Fitting an antibody Fv to a PilZ domain-containing protein

The binder covers a patch of strands and loops on a PilZ domain-containing protein from Methylobacteriaceae, where small and aliphatic side chains lie alongside charged ones. Every structure and binding outcome described here is computed, and none has been measured.

The target sequence is: MGGGLPPKRRRMPYGMGQVRTGSDECDLTFTVDLIGVRRDATRGLQAGDVLEVDLVAGAGASTAVCRTTDGATVGALAAFRGLVSLLGCLGQGVRFEALIEDVGATRCTVTVTRAEA

The starting antibody Fv is: VH: QVQLQQSGPRLVRPSQTLSLTCAISGDSVSKLLVYWSWIRQSPSRGLEWLGRTDYLGSWFNDYAVSVKSRITVNPDTSRNQFTLQLNSVTPEDTALYYCARDYLSGDSTSGATTDYWGQGTLVTVSS VL: QSALTQPASVSGSPGQSITISCTGTSSDIDEYSYVNWYQQHPDKAPKVLLYEDSKRASGVSSRFSGSKSGNTASLTISGLQAEDQADYHCSSYDSSGEQVFGGGTKLTVL

In silico complex, binder last:
């Protein structure tokens, strides 16, 4: 009777992104909880689904959001180590994707990695 | 410092629309990772969250189930304010109305902190 | 009615400690949700006292402390002072993302 263990709910810093061979600073990997998770957008999502990571700008600042392929915003990437690097890479046009590790009505944990070209 | 200044009529007749405005200084209505909310207070129901608007690359709204069919909250970026419209009011909508800012903590996936409140507007719904 | 249950009133004498409880269902308060506390003096807007269960807002005395266990959050005020006489409201975000409040507690300092 394996599988199905509940996810850990401790709020801890996630690991730093990986740096690939060479000088490519955009080969990053993070596992983080999204904030501002939208219940309308999590309906029908499950672990293993892949979200797009998009840069968004507001008044005097930027952040990143995770969106479904239909363009629905699921939540924001904020307050984790490596966010500044991610935003810089997104601003350079580097693509990232977010793999859903766990999802509920107002909760979504993702692993963000550079998307393959 | 963030300040929220409310305005709007204080007497509304039953079946009409209650409209209130919240002007923001010291912050922007399009600030990322904040909510702009309306909350009301009455002796019978205490504090009651009505709804909010927020900007995260596009504008979003969330409304309390109890008022969802009658409420609209709109941002106005050119005037740096947001509004409440509550349609088809009854005397049960008589309350002290507050606008507020909710700040999203980086450690909370679904919660926020209501860290700034407007001065309050007592709205009476009566014939 | 209120989604969160608070006692309607609590009283204490200057210098004493009091605790105000706030109880919800598991959809309103659990290990993954945060509870905030707001103080409201007569004829004034509420102001945040505590956030994220136990963190004090800027300028709030260390006499105010908070905790959460199971589905119940608690606000404790030690060393009661006359100016602590006010209404106290707890709040959380439920599993659907709506903000919910307790019914409020009127604290009287005798």
């Amino acid at each position: 009777m394996g599988g199905g263990l509940p996810p850990k709910r401790r709020r801890m810093p996630y690991g730093m992104g990986q740096v690939r061979t060479g000088s490519d600073e955009c080969d990053l990997t993070f596992t983080v909880d999204l904030i501002g998770v939208r219940r309308d957008a999590t309906r029908g999502l499950q672990a293993g689904d892949v979200l797009e990571v998009d840069l968004v700008a507001g008044a005097g600042a930027s952040t990143a959001v995770c969106r479904t392929t239909d363009g629905a915003t699921v939540g924001a990437l904020a307050a984790f180590r490596g966010l500044v690097s991610l935003l810089g890479c997104l601003g350079q046009g580097v693509r990232f994707e977010a793999l859903i590790e766990d999802v509920g009505a107002t909760r979504c944990t993702v692993t963000v990695t550079r998307a393959e070209a | 410092q963030v300040q929220l200044q409310q305005s709007g009529p204080r007497l509304v007749r039953p079946s009409q629309t209650l409209s209130l405005t919240c002007a923001i200084s010291g912050d922007s209505v399009s600030k990322l990772l904040v909510y702009w909310s309306w909350i009301r207070q009455s002796p019978s129901r205490g504090l009651e969250w009505l709804g909010r608007t927020d900007y995260l690359g596009s504008w979003f709204n969330d409304y309390a189930v109890s008022v969802k069919s009658r409420i609209t909250v709109n941002p106005d970026t050119s005037r740096n304010q947001f509004t409440l419209q509550l349609n088809s009011v009854t005397p049960e909508d008589t309350a002290l109305y507050y606008c507020a800012r909710d700040y999203l903590s980086g450690d909370s996936t679904s919660g926020a902190t209501t860290d700034y409140w407007g001065q309050g507007t007592l709205v009476t719904v009566s014939s | 009615q209120s989604a969160l249950t608070q006692p309607a009133s609590v009283s204490g004498s200057p210098g004493q400690s009091i605790t105000i409880s706030c109880t919800g269902t598991s959809s309103d308060i659990d290990e993954y949700s945060y509870v905030n506390w707001y103080q409201q003096h007569p004829d004034k807007a509420p102001k945040v006292l505590l956030y994220e269960d136990s963190k004090r807002a800027s300028g709030v005395s260390s006499r105010f402390s908070g905790s959460k266990s199971g589905n119940t959050a608690s606000l404790t005020i030690s060393g009661l002072q006359a100016e602590d006489q006010a209404d106290y409201h707890c709040s959380s975000y439920d599993s659907s993302g709506e903000q919910v409040f307790g019914g409020g507690t009127k604290l009287t300092v005798l």

Binder residues are marked VH or VL and numbered sequentially along each chain, without an antibody numbering scheme. Each round tests a substitution on the current lead, which at first is the starting design.

Is tyrosine in place of VH Phe60 predicted to improve binding? No, it is roughly neutral. In CDR-H2, phenylalanine rests against the target's Arg38 and Thr73. Tyrosine keeps the Arg38 contact and hydrogen-bonds to Thr73, apparently an even trade for the earlier packing. Phenylalanine stays.

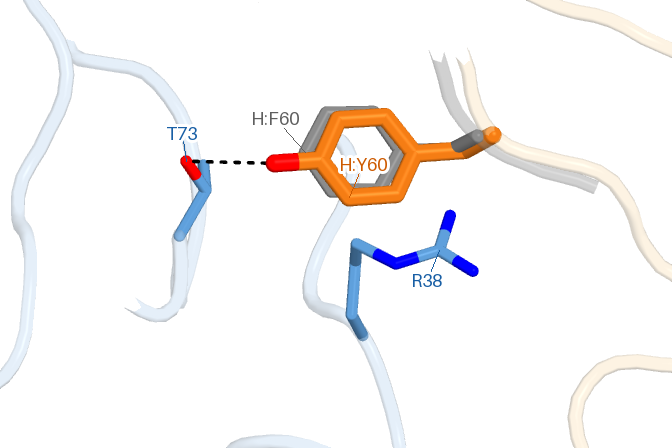
Tyrosine (orange) in place of VH Phe60 (gray), with target residues Arg38 and Thr73 in blue. Here and below, any dashes link polar atoms that lie close in one sampled model; a bond that most other predictions lack is treated as absent in the text.

Is the variant with leucine in place of VH Lys31 a stronger or weaker predicted binder than the current lead? Neither, it is about on par. Both side chains at this CDR-H1 position only graze the target's Ala59, so the charge probably matters little. Lysine is kept.

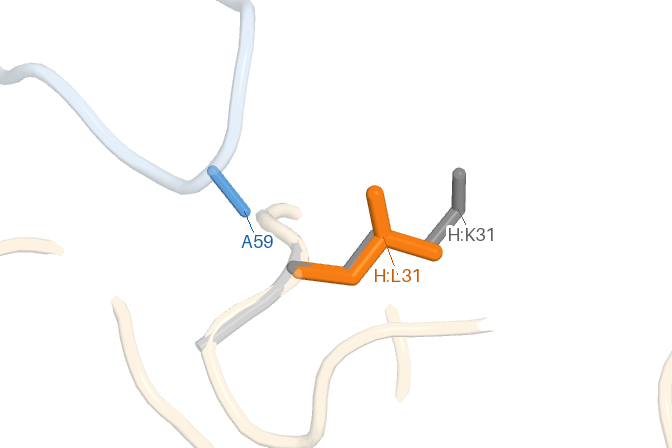
Leucine in place of VH Lys31, with target Ala59.

Would serine in place of VH Thr109 make modelled binding worse or better? Better. Threonine in this CDR-H3 position lies against the target's Asp33, whereas serine forms backbone-to-backbone hydrogen bonds with Gly36 and Val37 in a target loop. Shedding threonine's branching methyl group may let the two backbones approach and pair. This variant becomes the current lead.

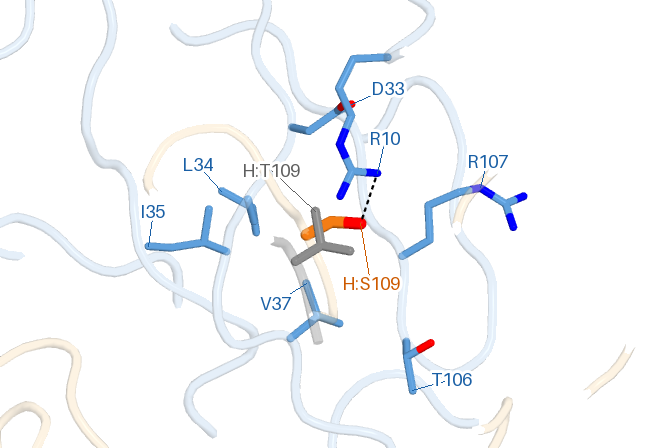
Serine in place of VH Thr109, with target residues including Asp33, Val37, Thr106 and Arg107.

Which word fits predicted binding with tryptophan in place of VH Tyr55, stronger or weaker? Neither; it is about equal. The CDR-H2 tyrosine skims the target's Ala57 and Gly58, while tryptophan hydrogen-bonds to the Ala57 backbone. Elsewhere, VL Tyr32 comes to rest on target Arg9. The added contacts bring no clear benefit, and the substitution is set aside.

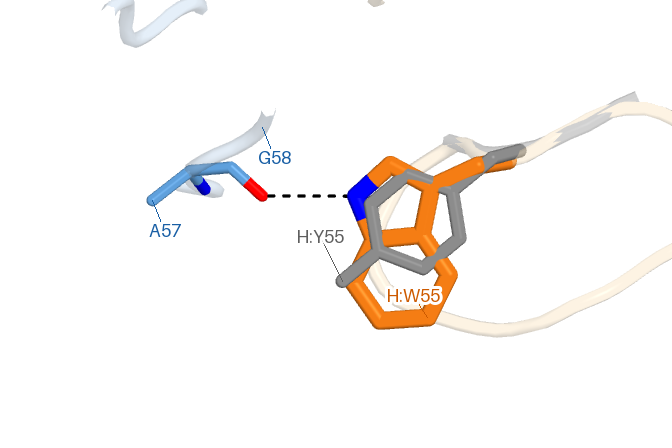
Tryptophan in place of VH Tyr55, with target Ala57 and Gly58.

Does serine in place of VH Asp107 render the binder less effective in the prediction? No, more effective. Neither residue at this CDR-H3 position keeps a lasting contact with the target, so the contacts do not explain the gain. An effect on the loop's shape or charge is possible, but that is conjecture. VH Ser107 joins VH Ser109 in the current lead.

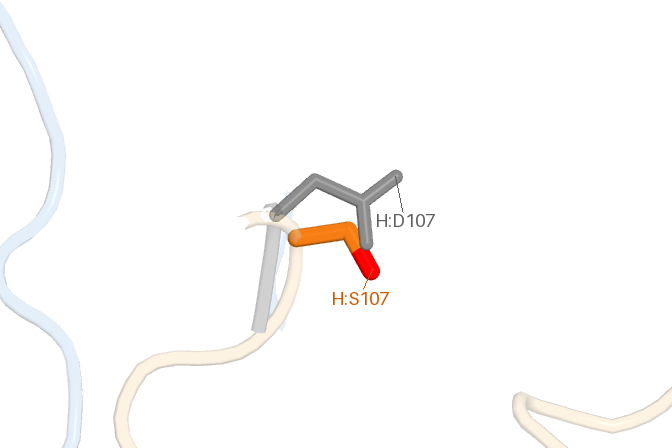
Serine in place of VH Asp107, with no target residue near enough to be drawn.

With serine in place of VL Gly97, is the binder expected to hold on as well as before? Yes, just as well. The CDR-L3 glycine brushes the target's Thr106, and serine brushes Val37 too. Such light contact seems to add little, and glycine remains.

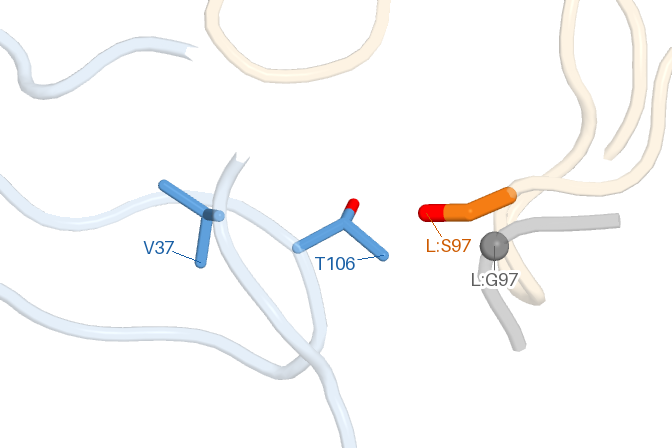
Serine in place of VL Gly97, with target Val37 and Thr106.

Does leucine in place of VL Glu31 improve computed binding? No, it is roughly neutral. This CDR-L1 position has no consistent contact with the target in either form, which may be why it accepts both an acid and a hydrophobic side chain. The current lead is unchanged.

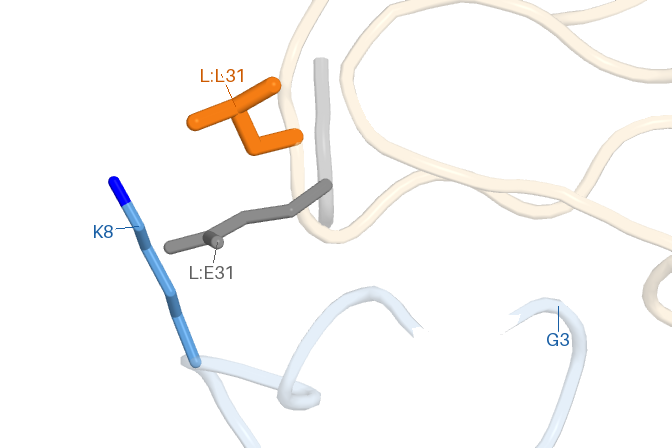
Leucine in place of VL Glu31, with target Gly3 and Lys8.

Does glutamine in place of VH Leu33 give a stronger or weaker predicted binder than the current lead? Weaker. The CDR-H1 leucine sits against the target's Ile35. Glutamine keeps that contact and adds a hydrogen bond to the backbone of target Leu77, but VH Ser109 loses its bond to the backbone of target Thr106. A likely reading is that stripping water from a polar amide beside isoleucine costs more than the new bond repays. Leucine stays.

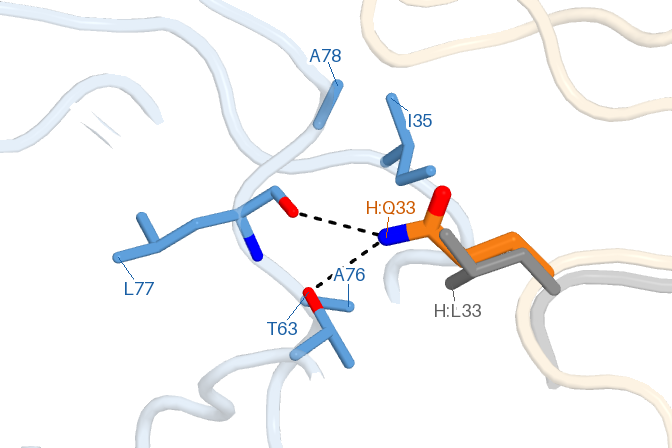
Glutamine in place of VH Leu33, with target residues including Ile35, Leu77 and Ala78.

Hypothetically, would glutamate in place of VH Ser109 make binding worse or better? Worse, by the prediction. In the current lead, this serine pairs its backbone with those of target Gly36 and Val37, nestles against Val37 and Arg107, and hydrogen-bonds to the Thr106 backbone. Glutamate gives up these contacts and brings its negative charge close to target Asp33. Repulsion and extra bulk probably both work against it, so serine is retained.

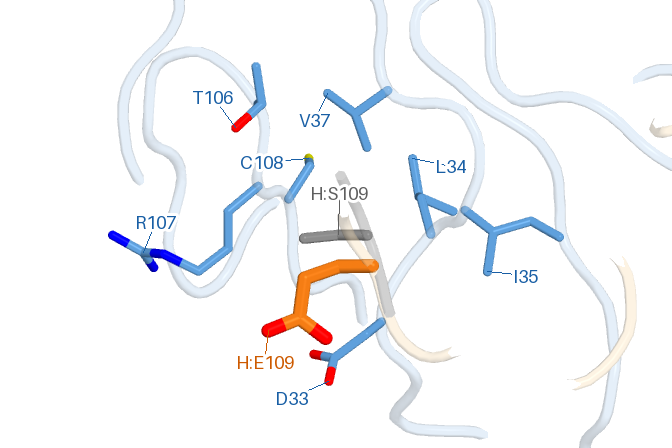
Glutamate in place of VH Ser109, with target residues including Asp33, Val37, Thr106 and Arg107.

Stronger or weaker: which describes modelled binding with tryptophan in place of VL Tyr32? Neither; it is about equal. This CDR-L1 tyrosine lies against target Arg9 in the starting design but has no stable partner in the current lead. Tryptophan reaches target Arg107. Aromatic rings often pair well with arginine, yet this pairing brings no evident advantage, and tyrosine is kept.

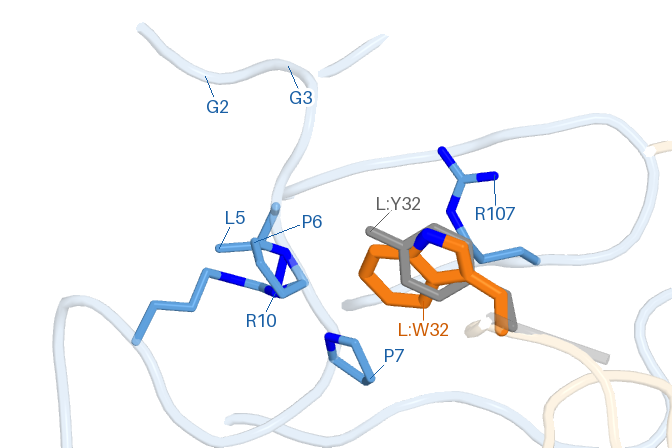
Tryptophan in place of VL Tyr32, with target residues including Pro6, Pro7, Arg10 and Arg107.

Is histidine in place of VH Phe60 expected to render the binder less effective? No, more effective. Phenylalanine contacts the target's Arg38 and Thr73. Histidine stays against Arg38 and both touches and hydrogen-bonds to Asp40, in a target helix. Other contacts shift as well: VH Leu33 gains target Ala78, VH Leu56 exchanges target Val65 for Arg38 and Thr73, and VH Asp62 loses its salt bridge to target Arg38.

Tyrosine also offers a hydrogen bond from this position, to target Thr73, without a gain. The benefit may therefore come from a smaller polar ring meeting Asp40, from the surrounding rearrangement, or from both. VH His60 enters the current lead.

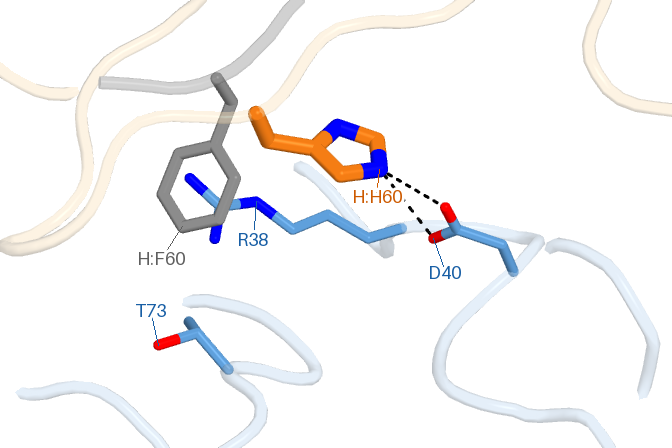
Histidine in place of VH Phe60, with target Arg38, Asp40 and Thr73.

With tyrosine in place of VL Ser96, does the modelled binder still hold the target as well as before? Yes, just as well. Either residue in this CDR-L3 position hydrogen-bonds to target Arg39 through its own backbone, which plausibly makes the side chain unimportant. Serine remains.

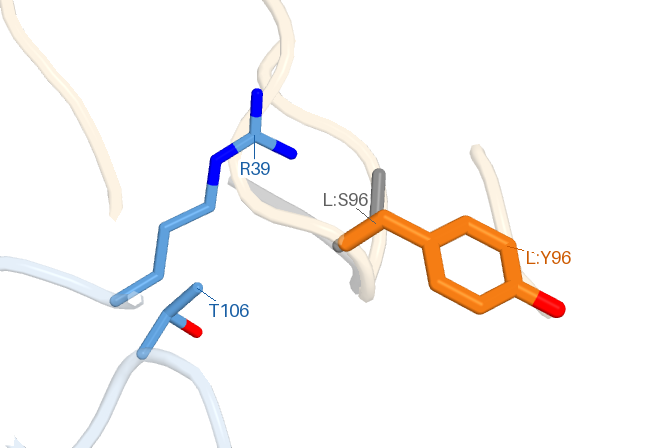
Tyrosine in place of VL Ser96, with target Arg39 and Thr106.

Does isoleucine in place of VL Tyr34 improve predicted binding? No, it makes little difference. Neither the ring nor the branched aliphatic group engages the target persistently from this part of CDR-L1, so there seems little to gain or lose. The substitution is not carried forward.

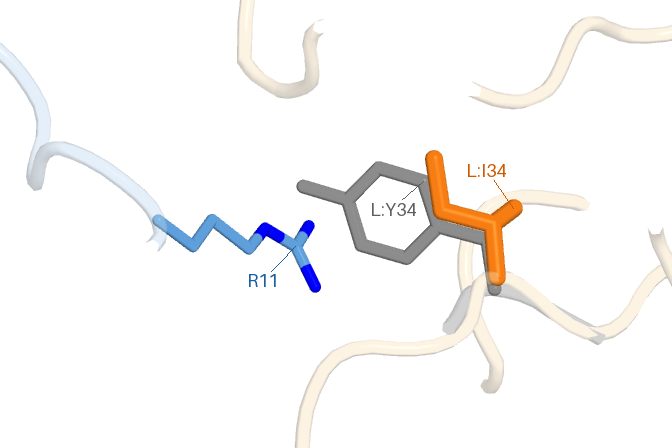
Isoleucine in place of VL Tyr34, with the old binder laid onto the new pose and target Arg11 drawn.

Is the variant with alanine in place of VH Ser110 computed to bind more strongly or more weakly than the current lead? Neither, the two are about level. Both residues lean on target Thr106 from CDR-H3. With alanine, VH Leu104 gains contact with target Ile35, while VH Ser109 loses its hydrogen bonds to target Gly36, Val37 and Thr106. The hydrophobic contact may offset that loss, and the result cautions against treating those bonds as indispensable. Serine stays.

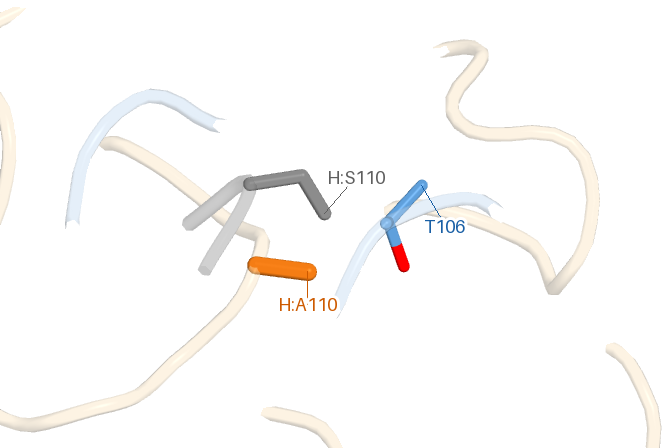
Alanine in place of VH Ser110, with target Thr106.

The best design overall carries histidine in place of VH Phe60, serine in place of VH Asp107 and serine in place of VH Thr109. It is predicted to bind far better than the starting design, and its interface is modelled with confidence.

Its sequence is: VH: QVQLQQSGPRLVRPSQTLSLTCAISGDSVSKLLVYWSWIRQSPSRGLEWLGRTDYLGSWHNDYAVSVKSRITVNPDTSRNQFTLQLNSVTPEDTALYYCARDYLSGSSSSGATTDYWGQGTLVTVSS VL: QSALTQPASVSGSPGQSITISCTGTSSDIDEYSYVNWYQQHPDKAPKVLLYEDSKRASGVSSRFSGSKSGNTASLTISGLQAEDQADYHCSSYDSSGEQVFGGGTKLTVL

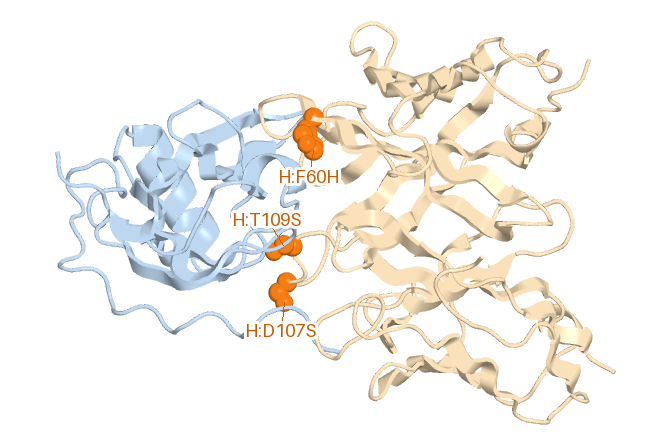
The whole final complex, with the target in pale blue, the binder in pale orange and the side chains that differ from the start as orange spheres.

The predictions favor an interface carried mostly by VH. In CDR-H1, Leu32 covers target Ala57, Gly58, Ser62 and Thr63, Leu33 meets target Ile35 and Ala78, and Ser30 pairs backbones with target Ala59. VH Asp54, Leu56, Ser58 and His60 gather around target Arg38, with Asp54 supplying a salt bridge. VH Asp62 and VL Glu98 form salt bridges with target Arg39, while VH Ser109 and Ser110 meet the target loops bearing Val37 and Thr106. Many of these positions are never varied, so their roles rest on modelled contacts alone.

Where side chains are compared, the predictions favor a small, unbranched serine at VH 109, a compact ring able to hydrogen-bond to target Asp40 at VH 60, hydrophobic leucine at VH 33, and serine over aspartate at VH 107. They give no clear reward for the substitutions tried in the VL loops. They disfavor a polar amide at VH 33 beside target Ile35, and a long acidic side chain at VH 109 beside target Asp33.